Student: How does a binder cover a surface where greasy side chains lie among acidic groups and exposed backbone, which need new partners once water is displaced? That is the problem at this site on eukaryotic H/ACA ribonucleoprotein complex subunit 2.

The target sequence is: MGTEIVVNPKAYPLPDAQLTITILDLIQQAANYKQLKKSANEATKTLNRGISEFVVMAADIESLEILLHLPLLAEDKNVPYVFVPSKQALGRACGVTRSVIACSVTSIEGS

The starting binder, a nanobody, is: EVQLVESGGGVVQPGGSLRLSCAASGFTVSTYIMYWYRQAAGIERELIASIFRRGSIFYVDSVKGRFTISRDNSENTMYLQMNSLRAEDTGLYYCAALNANPGVPLSDYRLYWGQGTLVTVSS

The two are predicted to dock like this:
Amino acid sequence: MGTEIVVNPKAYPLPDAQLTITILDLIQQAANYKQLKKSANEATKTLNRGISEFVVMAADIESLEILLHLPLLAEDKNVPYVFVPSKQALGRACGVTRSVIACSVTSIEGS
Amino acid sequence: EVQLVESGGGVVQPGGSLRLSCAASGFTVSTYIMYWYRQAAGIERELIASIFRRGSIFYVDSVKGRFTISRDNSENTMYLQMNSLRAEDTGLYYCAALNANPGVPLSDYRLYWGQGTLVTVSS
Repeated sequence: MGTEIVVNPKAYPLPDAQLTITILDLIQQAANYKQLKKSANEATKTLNRGISEFVVMAADIESLEILLHLPLLAEDKNVPYVFVPSKQALGRACGVTRSVIACSVTSIEGS
Repeated sequence: EVQLVESGGGVVQPGGSLRLSCAASGFTVSTYIMYWYRQAAGIERELIASIFRRGSIFYVDSVKGRFTISRDNSENTMYLQMNSLRAEDTGLYYCAALNANPGVPLSDYRLYWGQGTLVTVSS
């Protein structure tokens, strides 16, 4: 059988495969420009500072509750957000060898 | 109904310039994430330039410094200015939009694509 990613039910609906690929491509471009913050705490800061363009979170974490403030804050700040299925894939798009559970594309440089 | 229509493709010599246009209808160009893909024969589409709602702009390394993405709200159009063109830039260029907007439910996120406009850089 194939590899099954366990997705937290609170992260539904997930984007389809083509949309996920596009999101990860966009993240990788932002990372190359050093316009990407790579943690839940840093993403929160970018939202509060009004410099976040887009927030991406991973859906395959055990304790999704540590991220659930991000959708609410993003909505309050008029910033789009989305979940992707795999924290490993998000980490690769961010240019790191570890998993990444949340990131924020920023309007200013500052990695 | 969301529509994206590209224009401005053509045949140019190496070192030449082209400006591609992506006329949008059904949304305002400043409200969606917008981007350009290109596709050469036998190769998967490549994301080459993107522009986010708040004006952040990103390019793939191979076009950085040569291509400029922009948008004009009064014309509801996104542009790609392509300078110093090379044979490797030959391909079908698509504009695209992702309606990732705060008022849009996640289940309604969609990718929208134009029909493509052909750019040929003849050596």

Tutor: All the structures and outcomes here are computed, and none has been measured. Each candidate is built on the incumbent, the best design so far, and compared with it. Numbering runs sequentially along each chain, with no antibody scheme.

Student: Would you keep the L98D candidate or drop it?

Tutor: Drop it; predicted binding suffers badly. L98, in the binder's CDR3 loop, rests against target L19, and with aspartate no reliable binding pose emerges. Placing a charge against a hydrocarbon surface is probably costly.

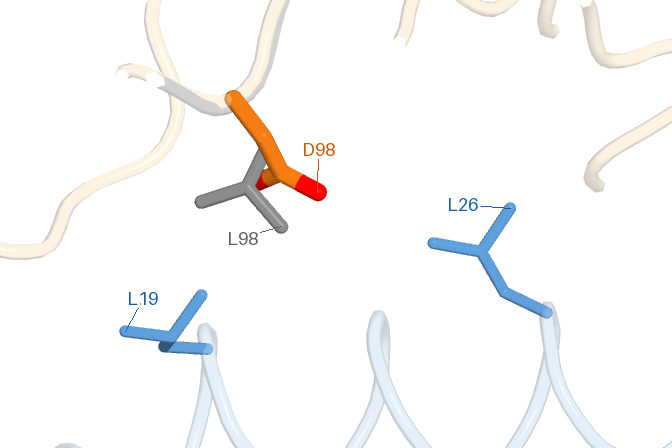
L98D is overlaid on the earlier pose, with the old side chain gray, the new one orange and target L19 and L26 blue. In every panel, a dashed line is a polar contact in that particular model; the text counts only contacts that most of the models share.

Student: Does R54H leave binding better or worse than the incumbent's?

Tutor: Far worse, by prediction. In CDR2, R54 hydrogen-bonds to the target backbone at G50, S52 and K77. Histidine still lies against target E53 but loses those bonds, presumably lacking arginine's reach and spread of hydrogen-bond donors.

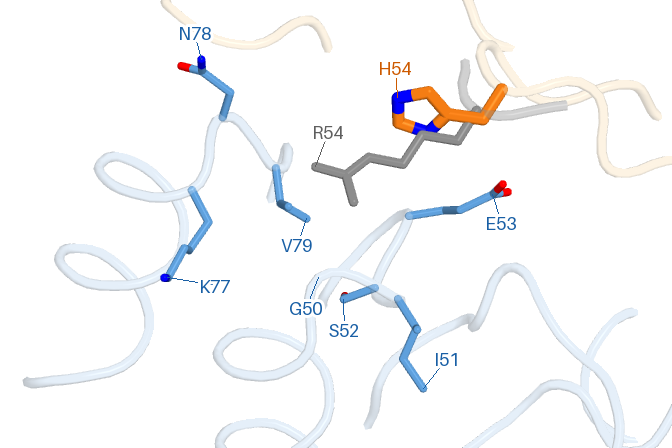
R54H is shown with target G50, S52, E53 and K77.

Student: Is S50M positive, negative or null for affinity?

Tutor: Strongly negative, the predictions say. S50 in CDR2 hydrogen-bonds to target Q29, whereas the methionine candidate cannot be placed with confidence. Methionine cannot donate that bond and may be too bulky here.

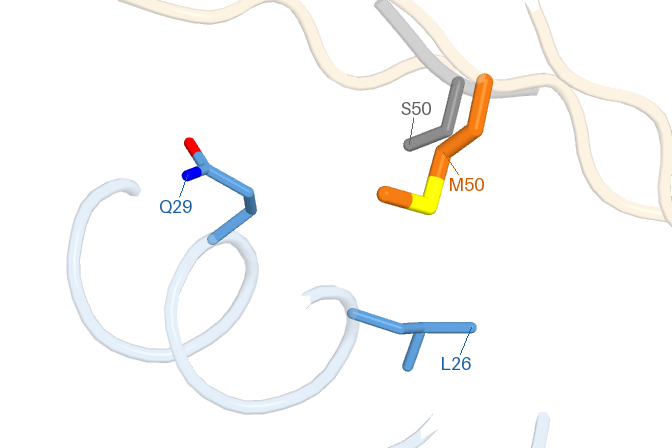
S50M appears beside target L26 and Q29.

Student: Which direction does affinity move with F52L?

Tutor: Upward, as modelled, so this becomes the incumbent. F52 in CDR2 touches target L26, E53, F54 and V105, while leucine keeps only E53. Elsewhere, binder Y37 gains contact with target T22, and binder F58 with target L26, but other interactions disappear. The contacts do not readily explain the gain.

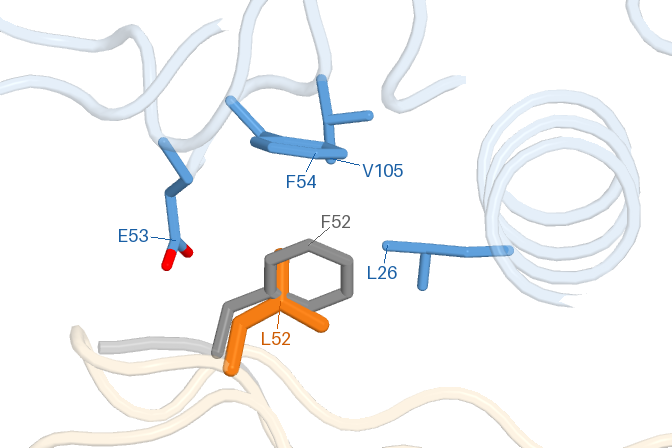
F52L is shown among target L26, E53, F54 and V105.

Student: Is F58S predicted to strengthen or weaken binding?

Tutor: Predicted to weaken it greatly. This CDR2 ring spans target L26, Q29, A30, Y33, Q35 and V105. Serine reaches only Q29 and Y33, hydrogen-bonding to the former, which apparently cannot repay the loss of so much packing.

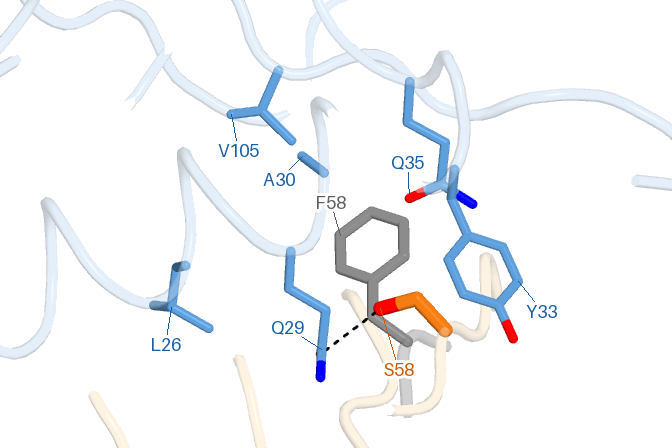
F58S is shown with target L26, Q29, A30, Y33, Q35 and V105.

Student: Would you keep R54Y or drop it?

Tutor: Drop it; computed binding falls sharply. Tyrosine stays against target E53 and bonds to the backbone of N78, but gives up arginine's bonds to G50 and S52. As with histidine, a ring seems a poor substitute for a long, flexible cation.

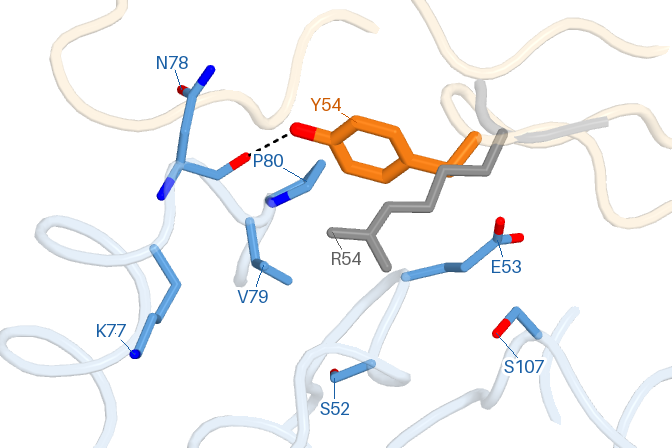
R54Y appears with target S52, E53, K77 and N78.

Student: Tell me whether G55R makes binding better or worse.

Tutor: Neither; predicted binding looks about equal, and the incumbent stays. Glycine and arginine alike only graze target E53 from this CDR2 position. New contacts nearby, including a bond from binder S56 to target Q35, bring no evident benefit.

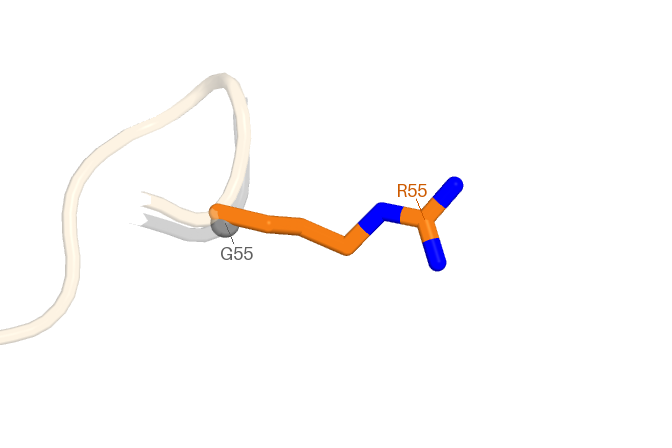
G55R is shown with no target residue close enough to draw.

Student: How would you rate P102V for affinity?

Tutor: Negative, by prediction. P102 in CDR3 nestles against target N78, V79 and P80. Valine keeps N78 and picks up E75 but leaves the others. Proline's rigid ring may shape the loop to fit this stretch.

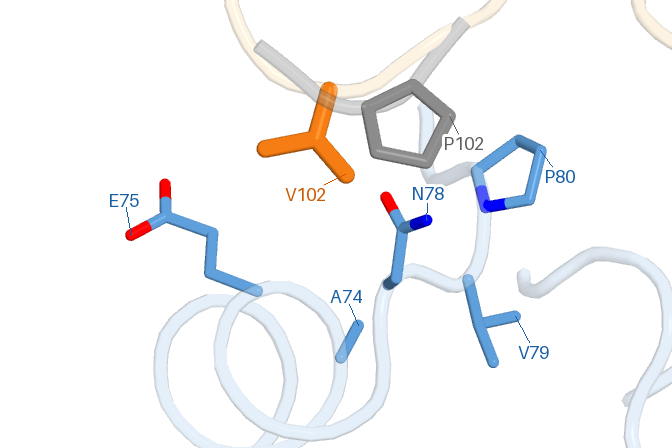
P102V is shown beside target E75, N78, V79 and P80.

Student: Which way does affinity go with L52N/Y109R?

Tutor: Steeply downward, as modelled. Binder L52 touches target E53, while Y109 in CDR3 lies against target V82 and bonds to the backbone of Y81. The candidate has no dependable pose, so its contacts are unknown, and neither mutation can be blamed alone.

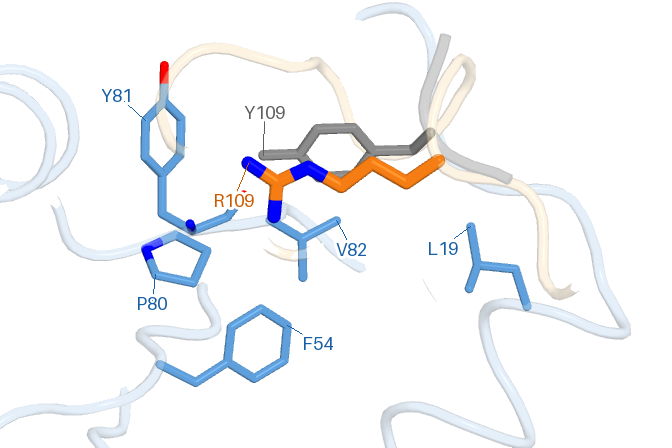
Y109R is overlaid on the earlier pose near target P80, Y81 and V82.

Student: Should Y35R/S56Y strengthen or weaken binding?

Tutor: It is predicted to weaken it severely. Y35 in CDR1 covers target T22 and L26, and S56 in CDR2 hydrogen-bonds to target E53. With both replaced, no convincing complex emerges. A charge beside leucine or crowding near the glutamate could be responsible, but the effects are not separated.

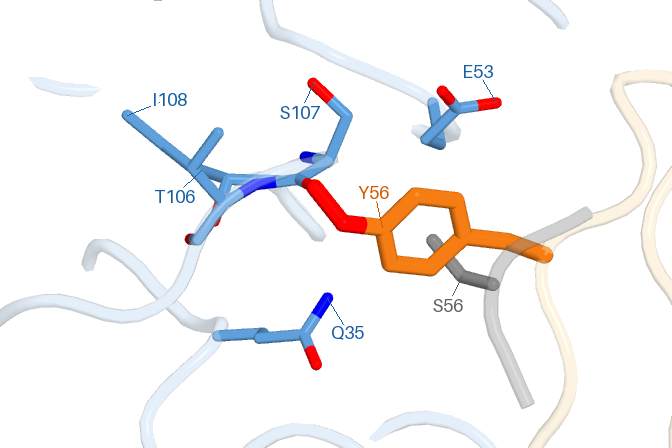
S56Y appears with target Q35, E53, T106 and S107.

Student: Would you keep Y35L/L52F or drop it?

Tutor: Keep it; predicted binding improves, making it the incumbent. L35 retains target L26 and releases T22, while the restored F52 again reaches target L26, F54 and V105. This step changes both positions, but the result differs from the start only by Y35L, so that mutation helps when F52 is present. Perhaps the smaller leucine fits the hydrophobic patch more comfortably.

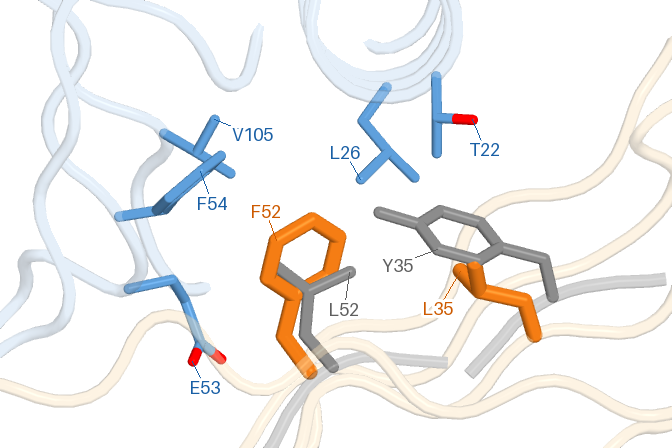
Y35L/L52F is shown with target T22, L26, E53, F54 and V105.

Student: Does V104A leave binding better or worse?

Tutor: Neither; it is computed to be about equal, so valine stays. Either side chain at this CDR3 position merely brushes target Y12, which suggests there is little packing to lose by trimming it.

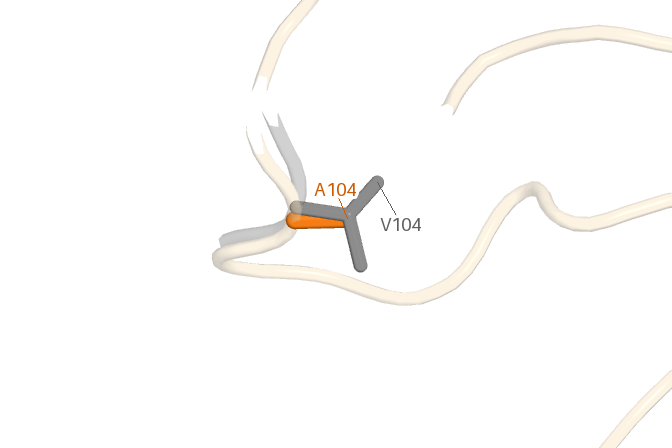
V104A is shown with no target residue within drawing range.

Student: Rate L98D/Y109K as positive, negative or null.

Tutor: Strongly negative for predicted affinity. Where L98 rests on target L19, aspartate only skirts L19, I23, L26 and F54, all hydrophobic. K109 preserves tyrosine's bond to the target Y81 backbone but loses its contacts with P13 and V82. The earlier L98D result makes aspartate the likelier culprit.

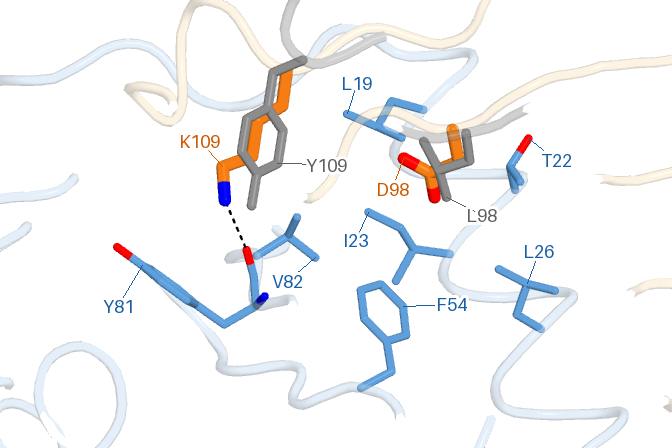
L98D/Y109K appears with target L19, I23, L26, F54, Y81 and V82.

Student: Which direction does affinity move with Y109K alone?

Tutor: Upward, by prediction, and this is the new incumbent. Lysine keeps the backbone bond to target Y81 and lies against that residue instead of P13 and V82. Binder Y37 also gains a bond to target D25, and binder G103 to target E75, though other contacts lapse, including binder L98's with target L19. The benefit may come from this wider adjustment. It also points to L98D as the cause of the previous loss.

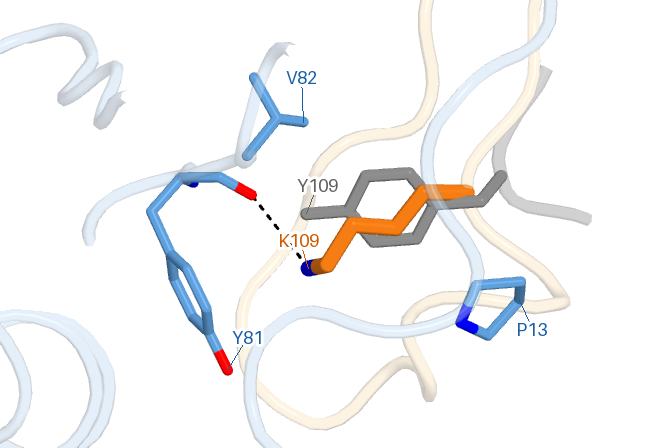
Y109K is shown beside target P13, Y81 and V82.

Student: Is G55N predicted to strengthen or weaken binding?

Tutor: Neither; predicted binding stays about the same, and glycine remains. In this incumbent, G55 bonds through its backbone to target E53, which asparagine hardly reaches. Together with G55R, this suggests a tolerant position where a side chain adds little.

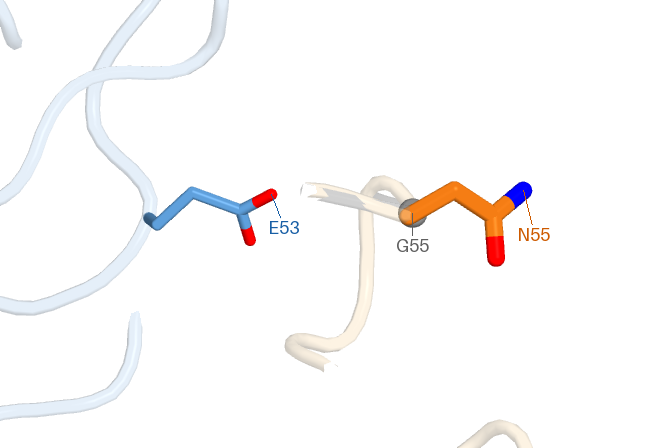
G55N appears next to target E53.

Student: Would you keep G103N or drop it?

Tutor: Either way; modelled binding hardly shifts, so the incumbent stands. The backbone of G103 in CDR3 bonds to target E75, while asparagine makes no lasting contact. That bond may be dispensable, or offset by binder P102 newly touching target Y81.

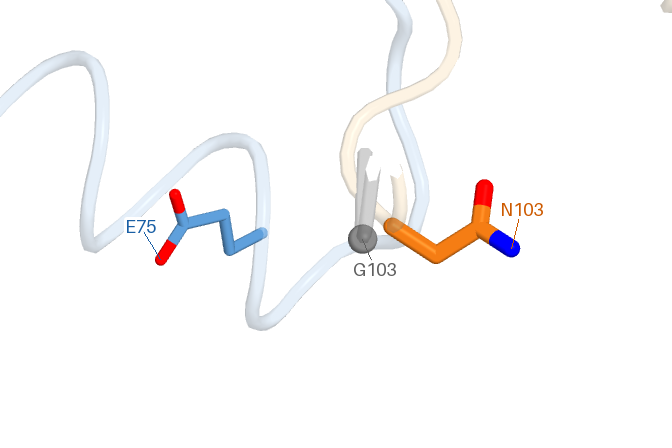
G103N is shown near target E75.

Student: Does L106I bind better or worse than the incumbent?

Tutor: Neither; expected binding is about equal, and leucine stays. L106 in CDR3 meets target A11, Y12 and F83, and isoleucine exchanges A11 for P13. This patch seems to accept either hydrophobic shape.

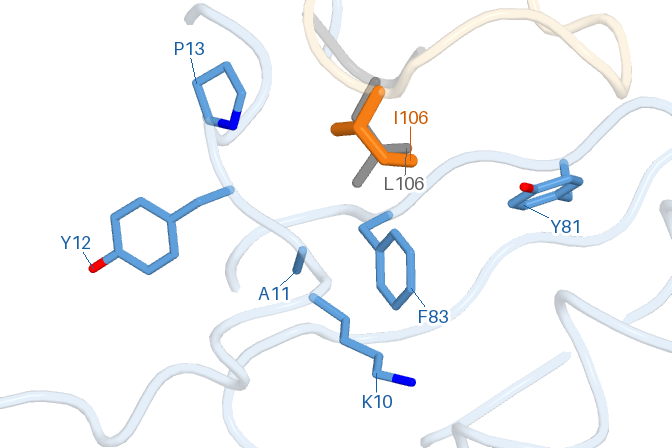
L106I is shown among target A11, Y12, P13 and F83.

Student: Which design comes out best overall?

Tutor: The one carrying Y35L/Y109K, with position 52 back at phenylalanine. It is predicted to bind far better than the start, through a confidently modelled interface.

Its sequence is: EVQLVESGGGVVQPGGSLRLSCAASGFTVSTYIMLWYRQAAGIERELIASIFRRGSIFYVDSVKGRFTISRDNSENTMYLQMNSLRAEDTGLYYCAALNANPGVPLSDKRLYWGQGTLVTVSS

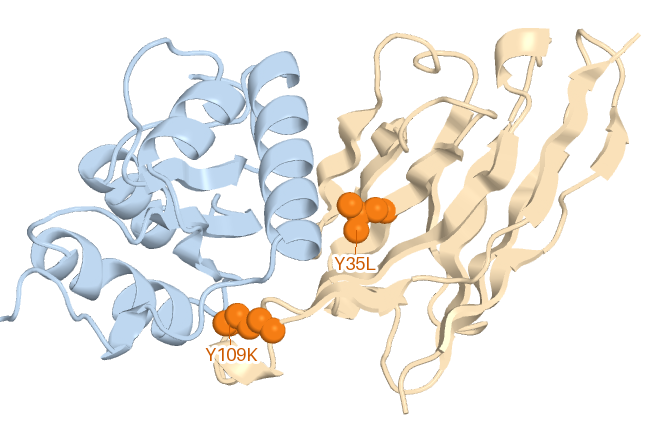
The whole final complex shows the target in pale blue and the binder in pale orange, with the Y35L/Y109K side chains as orange spheres.

Student: So what does this target want from a binder?

Tutor: The predictions favor a hydrophobic centre, with binder I33, L35, L47 and F52 around target L26, and the broad ring of F58 over target Q29, A30 and Y33. Bigger is not always better: leucine serves well at 35, and also at 52 when 35 is tyrosine.

Around that centre, they favor well-placed hydrogen bonds. Small binder S50 pairs with target Q29, binder Y37 and S56 meet target D25 and E53 respectively, and the long R54 reaches exposed target backbone. In CDR3, they favor leucine at 98, proline at 102 and a lysine at 109 that bonds to the target Y81 backbone. Binder positions 55, 103, 104 and 106 tolerate the mutations tried, without gain.

They disfavor an acid at 98, a ring in place of R54, methionine at 50, serine at 58 and valine at 102. L52N/Y109R and Y35R/S56Y are also best avoided, though that predicted penalty belongs to each pair as a whole.